# Shaping a Minibinder for HisH, Side Chain by Side Chain

We start with a helical minibinder of 77 residues whose position on the target cannot be modelled with confidence. That target is HisH, a subunit of imidazole glycerol phosphate synthase from Dechloromonas aromatica. Every complex we discuss is a computed model, and every binding outcome is predicted from it rather than measured.

Here is the target: MTLAGQTIAVIDYGMGNLRSVSKALEHVAGGKQVIVTADPAVVAAAERVVFPGQGAMPDCMRELDARGLRTAVLAAAKDKPFLGICVGEQMLFEHSDEGNVPALGVFAGNVKRFPDEKMHLPTGERLKVPHMGWNEVRQKPHALWSGIADGSRFYFVHSYFVEPADLALVTGICEYGVPFTCAVGRDNIFAVQFHPEKSARDGLQLLKNFVEWQP

And here is the starting binder: DEELKRRVRGMIKFITGEEPPEEIMDKAWKKFKKFLEEKKERGEDPSEDELEMMIFALVMEAIDEYEEEQEEREARQ

This is the structural model for those sequences.
């Protein structure tokens, strides 16, 4: 029997790899029901929420608002275990340089593009933007890193990254031409730039930690 | 169209290491064409960053769908 308190809602505002995310979560769900939904009432009833995203920030914000999901997402970020993924992490901040648009404003800070003039290896070889591929994450202490070695690799695909105003938010750092924040956490919220649903064993471990997380 | 199709096919080959089944290419191209049509309807011209990112994302979705369908076919056999 599935109770409302045993439900993981994956928010469907038309942006994000919902199939891959829901499949990965179902694999580690431990009996909890994974529901992909655009219905604010279902989001409100869920025990915990996963907020994915892909594509351009203006598109993501527009589609979220068009489906009437902004209020439900903000409420979930306040009260429930909440996981942001990729653009879903970026949307939690105040503003993005991508399209010069405001985002949800849960965290102070901005979303900025990799600076072209700094995108090279020490050897001089240029690094392409978007950052695409496996890369190491240097952890700062957090429960969701349980069972994951520092320096473990996760899968990245992005041209923009978050720049938190409050460094206490930072739970993970990655290097790609420049150091950048790849994970943040506060209270009931954890959010990552990389794609745990595409990051093999360590990605699944992170999702399992989220499913079990009691913030 | 033909240059973008080559980029989509190239991305599938890069990720899988092999020439993909045409079913994967068809799925990926359909998704990517829908993305382009939506941009065109809004009068928007996606940046090269956005194109590369979306080609990757939609190819991954197509691969995931294909693999799930193959598992379902095998389970019925």
């Amino acid at each position: 029997m599935t109770l409302a308190g045993q439900t993981i809602a994956v928010i469907d505002y038309g942006m994000g790899n919902l199939r891959s995310v829901s499949k990965a979560l179902e694999h580690v769900a431990g009996g909890k029901q994974v529901i992909v939904t655009a219905d604010p009432a279902v989001v409100a009833a869920a025990e915990r929420v996963v907020f994915p995203g892909q594509g351009a920030m203006p598109d993501c914000m527009r589609e979220l608002d068009a489906r009437g999901l902004r209020t439900a997402v903000l409420a979930a970020a306040k009260d429930k275990p909440f996981l942001g993924i990729c653009v879903g992490e970026q949307m939690l901040f105040e503003h993005s340089d991508e399209g010069n648009v405001p985002a949800l404003g849960v965290f102070a800070g901005n979303v900025k593009r990799f600076p072209d003039e700094k995108m090279h290896l020490p050897t001089g070889e240029r690094l392409k933007v978007p950052h695409m591929g496996w890369n190491e994450v240097r952890q700062k202490p957090h429960a969701l890193w349980s069972g994951i070695a520092d320096g473990s690799r996760f899968y990245f695909v992005h041209s923009y990254f978050v720049e938190p105003a409050d460094l206490a938010l930072v739970t993970g750092i990655c290097e790609y031409g420049v150091p950048f924040t790849c994970a943040v956490g506060r209270d009931n919220i954890f959010a990552v730039q990389f794609h745990p649903e595409k990051s093999a064993r360590d990605g699944l471990q992170l999702l399992k930690n989220f499913v079990e997380w009691q913030p | 169209d033909e240059e973008l199709k080559r980029r989509v096919r190239g991305m599938i080959k890069f990720i899988t290491g092999e020439e993909p089944p045409e079913e994967i290419m068809d799925k990926a191209w359909k998704k990517f064409k829908k993305f382009l049509e939506e941009k065109k309807e809004r009068g928007e011209d996606p940046s090269e960053d956005e194109l590369e990112m979306m080609i990757f994302a939609l190819v991954m979705e197509a691969i995931d769908e294909y693999e799930e369908e193959q598992e379902e076919r095998e389970a019925r056999q």

Each variant is built from the best design so far and compared with it.

## 1. Glutamate 61 to glutamine, aspartate 64 to glycine

We first change glutamate 61 to glutamine and aspartate 64 to glycine, and the predicted effect is negative. The binder's third helix gives up two negative charges and takes on a glycine, which tends to loosen helices. Neither design has a reliable pose, so we cannot trace the loss to a contact or to either change alone.

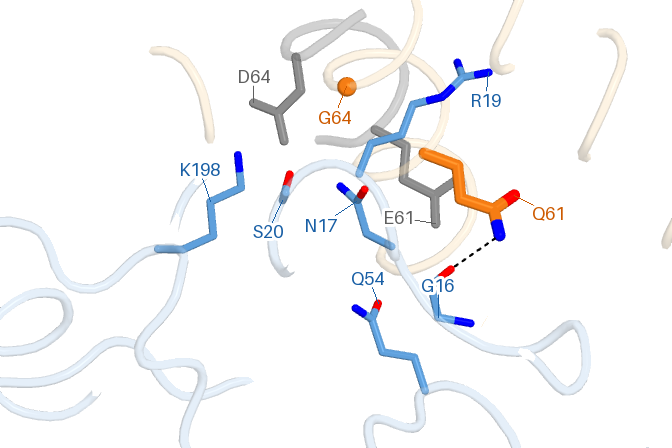
Glutamate 61 to glutamine and aspartate 64 to glycine, with old side chains in gray, new ones in orange, and target residues including Asn17, Arg19 and Lys198 in blue. Only one of the repeated predictions is pictured each time, with dashes for its possible hydrogen bonds; only those that persist from model to model count as bonds in the text.

## 2. Aspartate 64 to leucine

Changing aspartate 64 to leucine gives a predicted loss. Leucine is comfortable in a helix, so the missing carboxylate may be what matters, although the placement is too uncertain to tell.

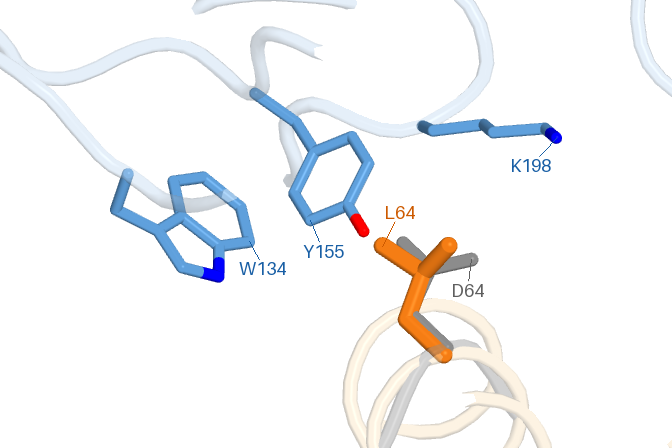
Aspartate 64 to leucine, with the old binder laid onto the new pose near the target's Trp134, Tyr155 and Lys198.

## 3. Methionine 11 to isoleucine

Over in the first helix, methionine 11 to isoleucine has a negative predicted effect. A flexible hydrophobic side chain becomes a stiffer, branched one that may fit less easily. We have no dependable contacts to check that against.

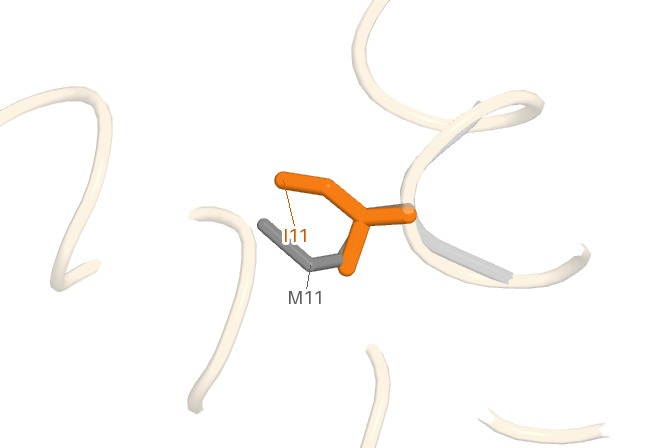
Methionine 11 to isoleucine, with the old binder laid onto the new pose and no target residue close enough to draw.

## 4. Glutamate 50 to phenylalanine

Glutamate 50 to phenylalanine leaves the prediction essentially unchanged. Trading an acid for an aromatic ring early in the third helix does not settle the binder onto the target, and we keep the starting design.

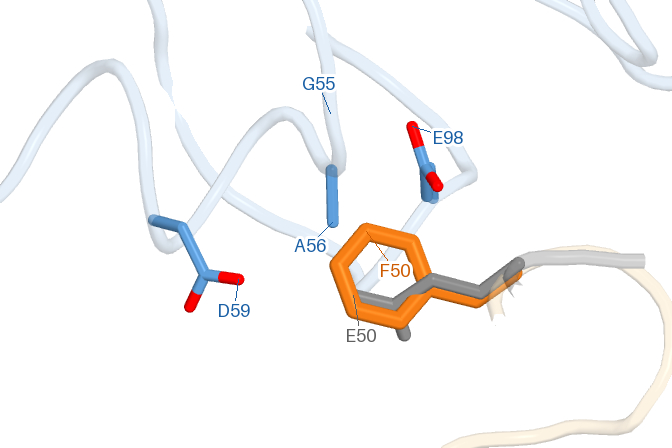
Glutamate 50 to phenylalanine, with the target's Gly55, Ala56, Asp59 and Glu98.

## 5. Arginine 42 to glutamine, phenylalanine 56 to isoleucine

Now we pair arginine 42 to glutamine with phenylalanine 56 to isoleucine, and we see a slight predicted loss. The second helix loses a positive charge and the third loses a ring. With the pose still unresolved, either could be responsible.

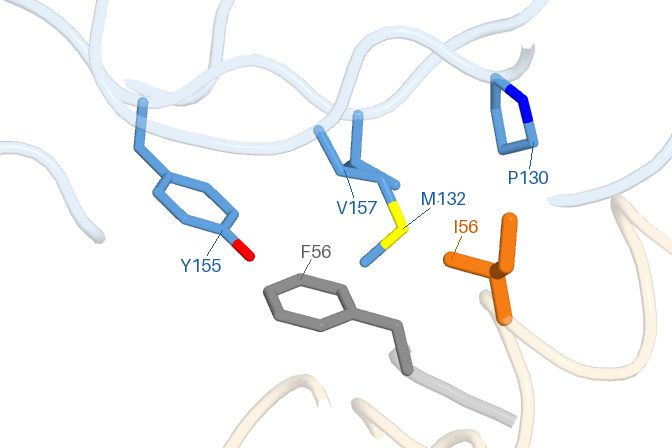
Phenylalanine 56 to isoleucine, with the target's Pro130, Met132, Tyr155 and Val157.

## 6. Glutamate 61 to tyrosine, aspartate 64 to serine

For glutamate 61 to tyrosine together with aspartate 64 to serine, the predicted effect is negative. Two acids on one face of the third helix become neutral hydroxyl-bearing residues, but there is no trustworthy interface to explain the result. The starting design remains the best design so far.

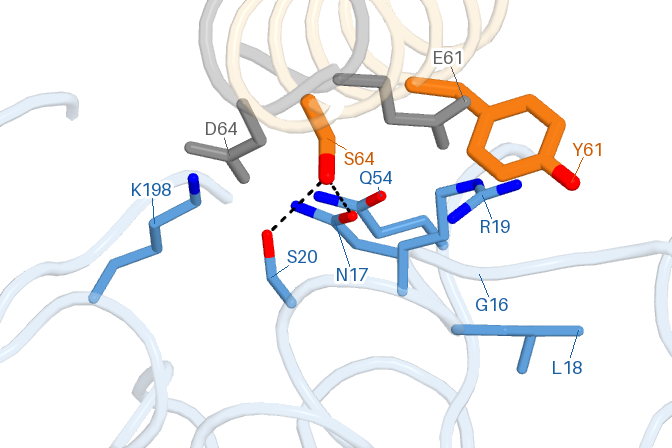
Glutamate 61 to tyrosine and aspartate 64 to serine, with target residues including Asn17, Arg19, Ser20 and Lys198.

## 7. Phenylalanine 56 to tyrosine, glutamate 61 to glutamine

Combining phenylalanine 56 to tyrosine with glutamate 61 to glutamine brings a slight predicted gain. We now have a pose we can read, with the third helix lying against the target. The binder's Tyr56 rests on the target's Met132, Tyr155 and Val157, a largely hydrophobic strand surface that suits a ring. The binder's Gln61 meets the target's loop residue Asn17. We cannot divide the credit, and both changes go forward.

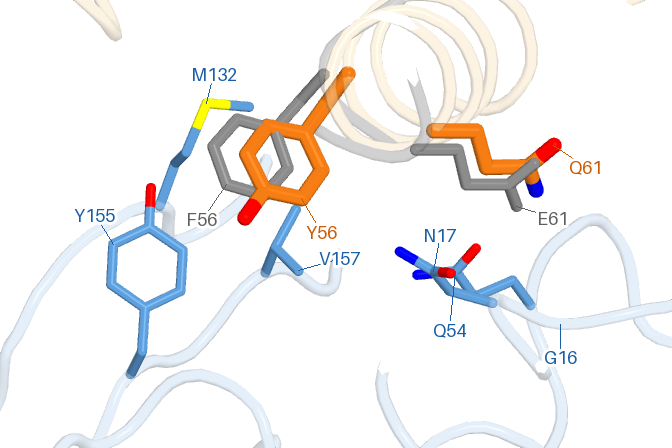
Phenylalanine 56 to tyrosine and glutamate 61 to glutamine, with target residues including Asn17, Met132, Tyr155 and Val157.

## 8. Methionine 60 to aspartate

Next comes methionine 60 to aspartate, and the predicted gain is large. In the middle of the third helix, methionine simply leans on the target's Lys198. Aspartate forms a salt bridge with that lysine and a hydrogen bond to the target's Asn17, which suggests that this polar spot wants a charged partner.

Elsewhere, the binder's Phe14 reaches the target's Met132, and its Glu65 pairs with the target's Arg19 as its Glu68 loses contact there. We carry Asp60 forward.

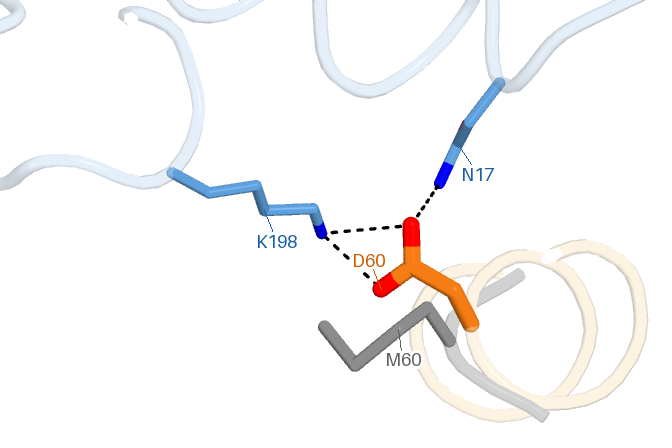
Methionine 60 to aspartate, with the target's Asn17 and Lys198.

## 9. Glutamate 50 to serine

With glutamate 50 to serine, we get a predicted loss. The glutamate lies against the target's Ala56, uncomfortably near the like charge of its Asp59. Serine removes that repulsion and hydrogen-bonds to the target's Glu98, but gives up the alanine contact. The binder's Met11 and Tyr56 also come away from the target's Met132 and Tyr155, respectively. The lost packing may outweigh the new contacts.

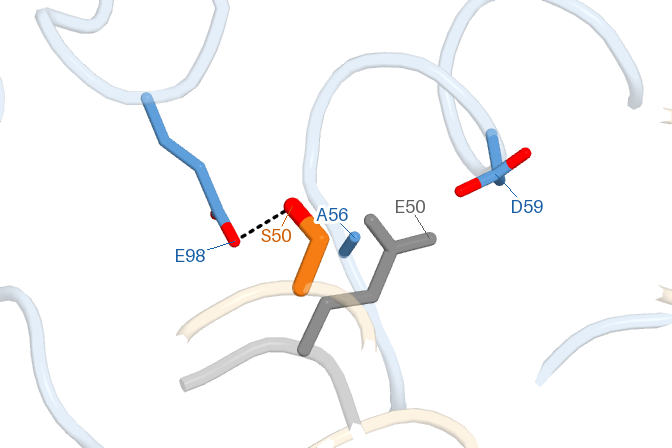
Glutamate 50 to serine, with the target's Ala56, Asp59 and Glu98.

## 10. Glutamate 50 to isoleucine

What about glutamate 50 to isoleucine? The predicted effect is roughly neutral. Isoleucine stays against the target's Ala56 and sheds the unfavorable charge, while the binder's Tyr56 picks up the target's Gln54. Relieving the repulsion is apparently not enough, and the best design so far keeps its glutamate.

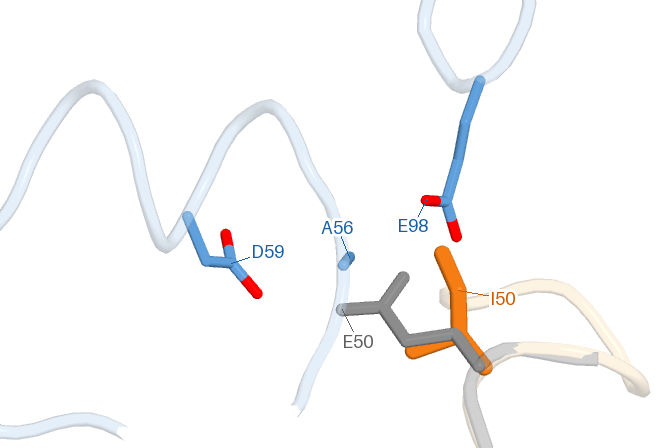
Glutamate 50 to isoleucine, with the target's Ala56, Asp59 and Glu98.

## 11. Aspartate 49 to isoleucine

One position earlier, aspartate 49 to isoleucine produces a large predicted loss. The aspartate makes a salt bridge with the target's Arg113 and sits against its Ser159. Isoleucine only grazes those two and the neighboring Val129. The binder's Met11 and Phe14 also leave the target's Met132, so the charge pair plausibly anchors more than its own corner. Asp49 stays.

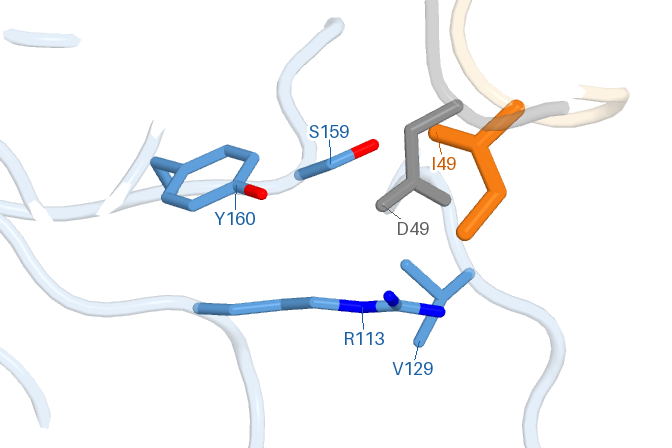
Aspartate 49 to isoleucine, with the target's Arg113, Val129, Ser159 and Tyr160.

## 12. Aspartate 60 to tryptophan

When we change aspartate 60 to tryptophan, the predicted effect is strongly negative. The ring lies on the target's Lys198, but the salt bridge is gone, as is the hydrogen bond to its Asn17. The binder's Met11, Phe14 and Tyr56 all lose the target's Met132. As with methionine, bulk seems a poor substitute for matching charge, and we keep Asp60.

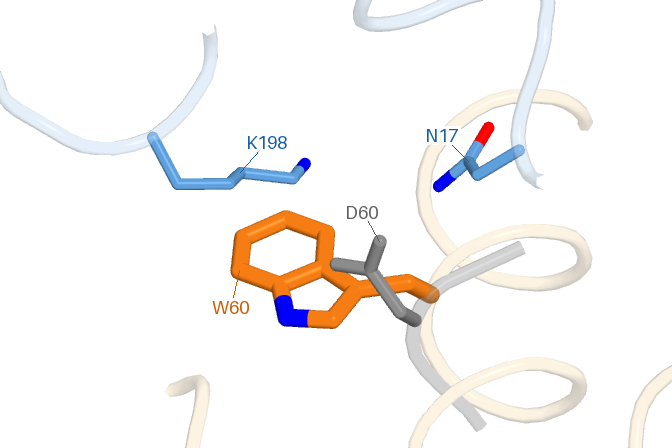
Aspartate 60 to tryptophan, with the target's Asn17 and Lys198.

## 13. Glutamate 50 to threonine

Glutamate 50 to threonine has a positive predicted effect. Threonine holds the contact with the target's Ala56 without placing a charge beside its Asp59. The binder's Met53 and Tyr56 add contacts with the target's Gly55 and Gln54, respectively. At the target's Arg19, the binder's Glu68 moves in while its Glu65 loses the salt bridge.

Threonine may offer the packing that serine lacks while suiting these polar surroundings better than isoleucine, though its own contacts do not distinguish it from isoleucine. We carry Thr50 forward.

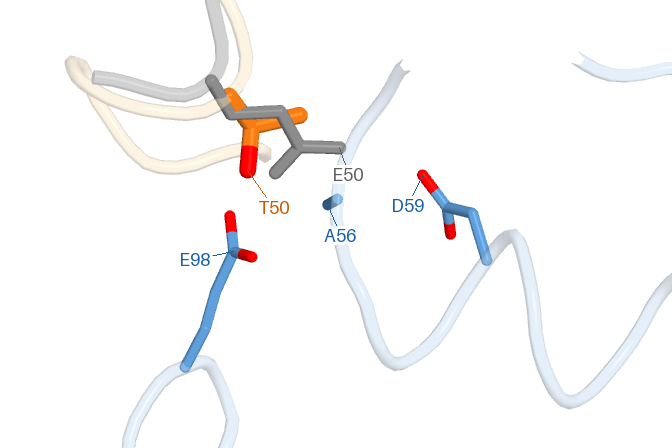
Glutamate 50 to threonine, with the target's Ala56, Asp59 and Glu98.

## 14. Glutamate 44 to alanine, glutamate 65 to glutamine

Together, glutamate 44 to alanine and glutamate 65 to glutamine give a large predicted loss. Beforehand, the binder's loop residue Glu44 sits near the like-charged Asp59 of the target, and its Glu65 just brushes the target's Arg19. Neither replacement holds a steady contact.

The binder's Arg42 now pairs with that aspartate, but its Tyr56 loses the target's Gln54 and Tyr155, and its Gln61 loses the target's Asn17. Perhaps the third helix shifts, though we cannot blame either change alone. We keep neither.

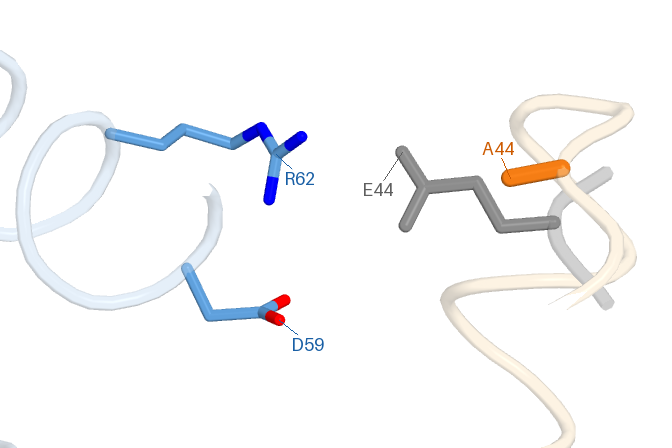
Glutamate 44 to alanine, with the target's Asp59 and Arg62.

## What HisH wants from a binder

The best design overall is variant 13, which carries Thr50, Tyr56, Asp60 and Gln61. It shows a large predicted gain over the start and has a confidently modelled interface.

Here is its sequence: DEELKRRVRGMIKFITGEEPPEEIMDKAWKKFKKFLEEKKERGEDPSEDTLEMMIYALVDQAIDEYEEEQEEREARQ

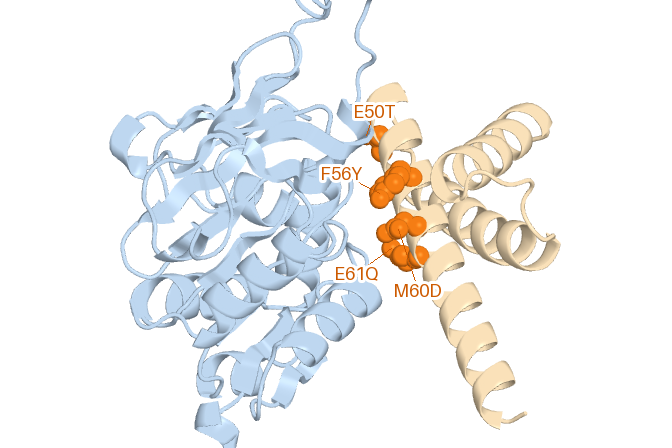
The whole final complex, with the target in pale blue, the binder in pale orange, and side chains that differ from the start as orange spheres.

The predictions favor a third helix with acidic anchors on either side of a hydrophobic center. The binder's Asp49 engages the target's Arg113 and Tyr160, while its Asp60 and Asp64 both engage the target's Lys198 and Asn17. Between the anchors, the binder's Met53 and aromatic Tyr56 cover the surface around the target's Val157, and its Met11 and Phe14 join from the first helix at the target's Met132. Around that core, the favored design puts a small, branched threonine at position 50, a glutamine at 61 that hydrogen-bonds to the backbone of the target's Gly16, and a glutamate at 68 that pairs with the target's Arg19.

The predictions disfavor hydrophobic replacements for the binder's aspartates at 49, 60 and 64, isoleucine at 11, serine at 50, and the joint removal of the acids at 44 and 65. Above all, they favor short acidic side chains facing the target's Arg113 and Lys198, with the packing between them intact.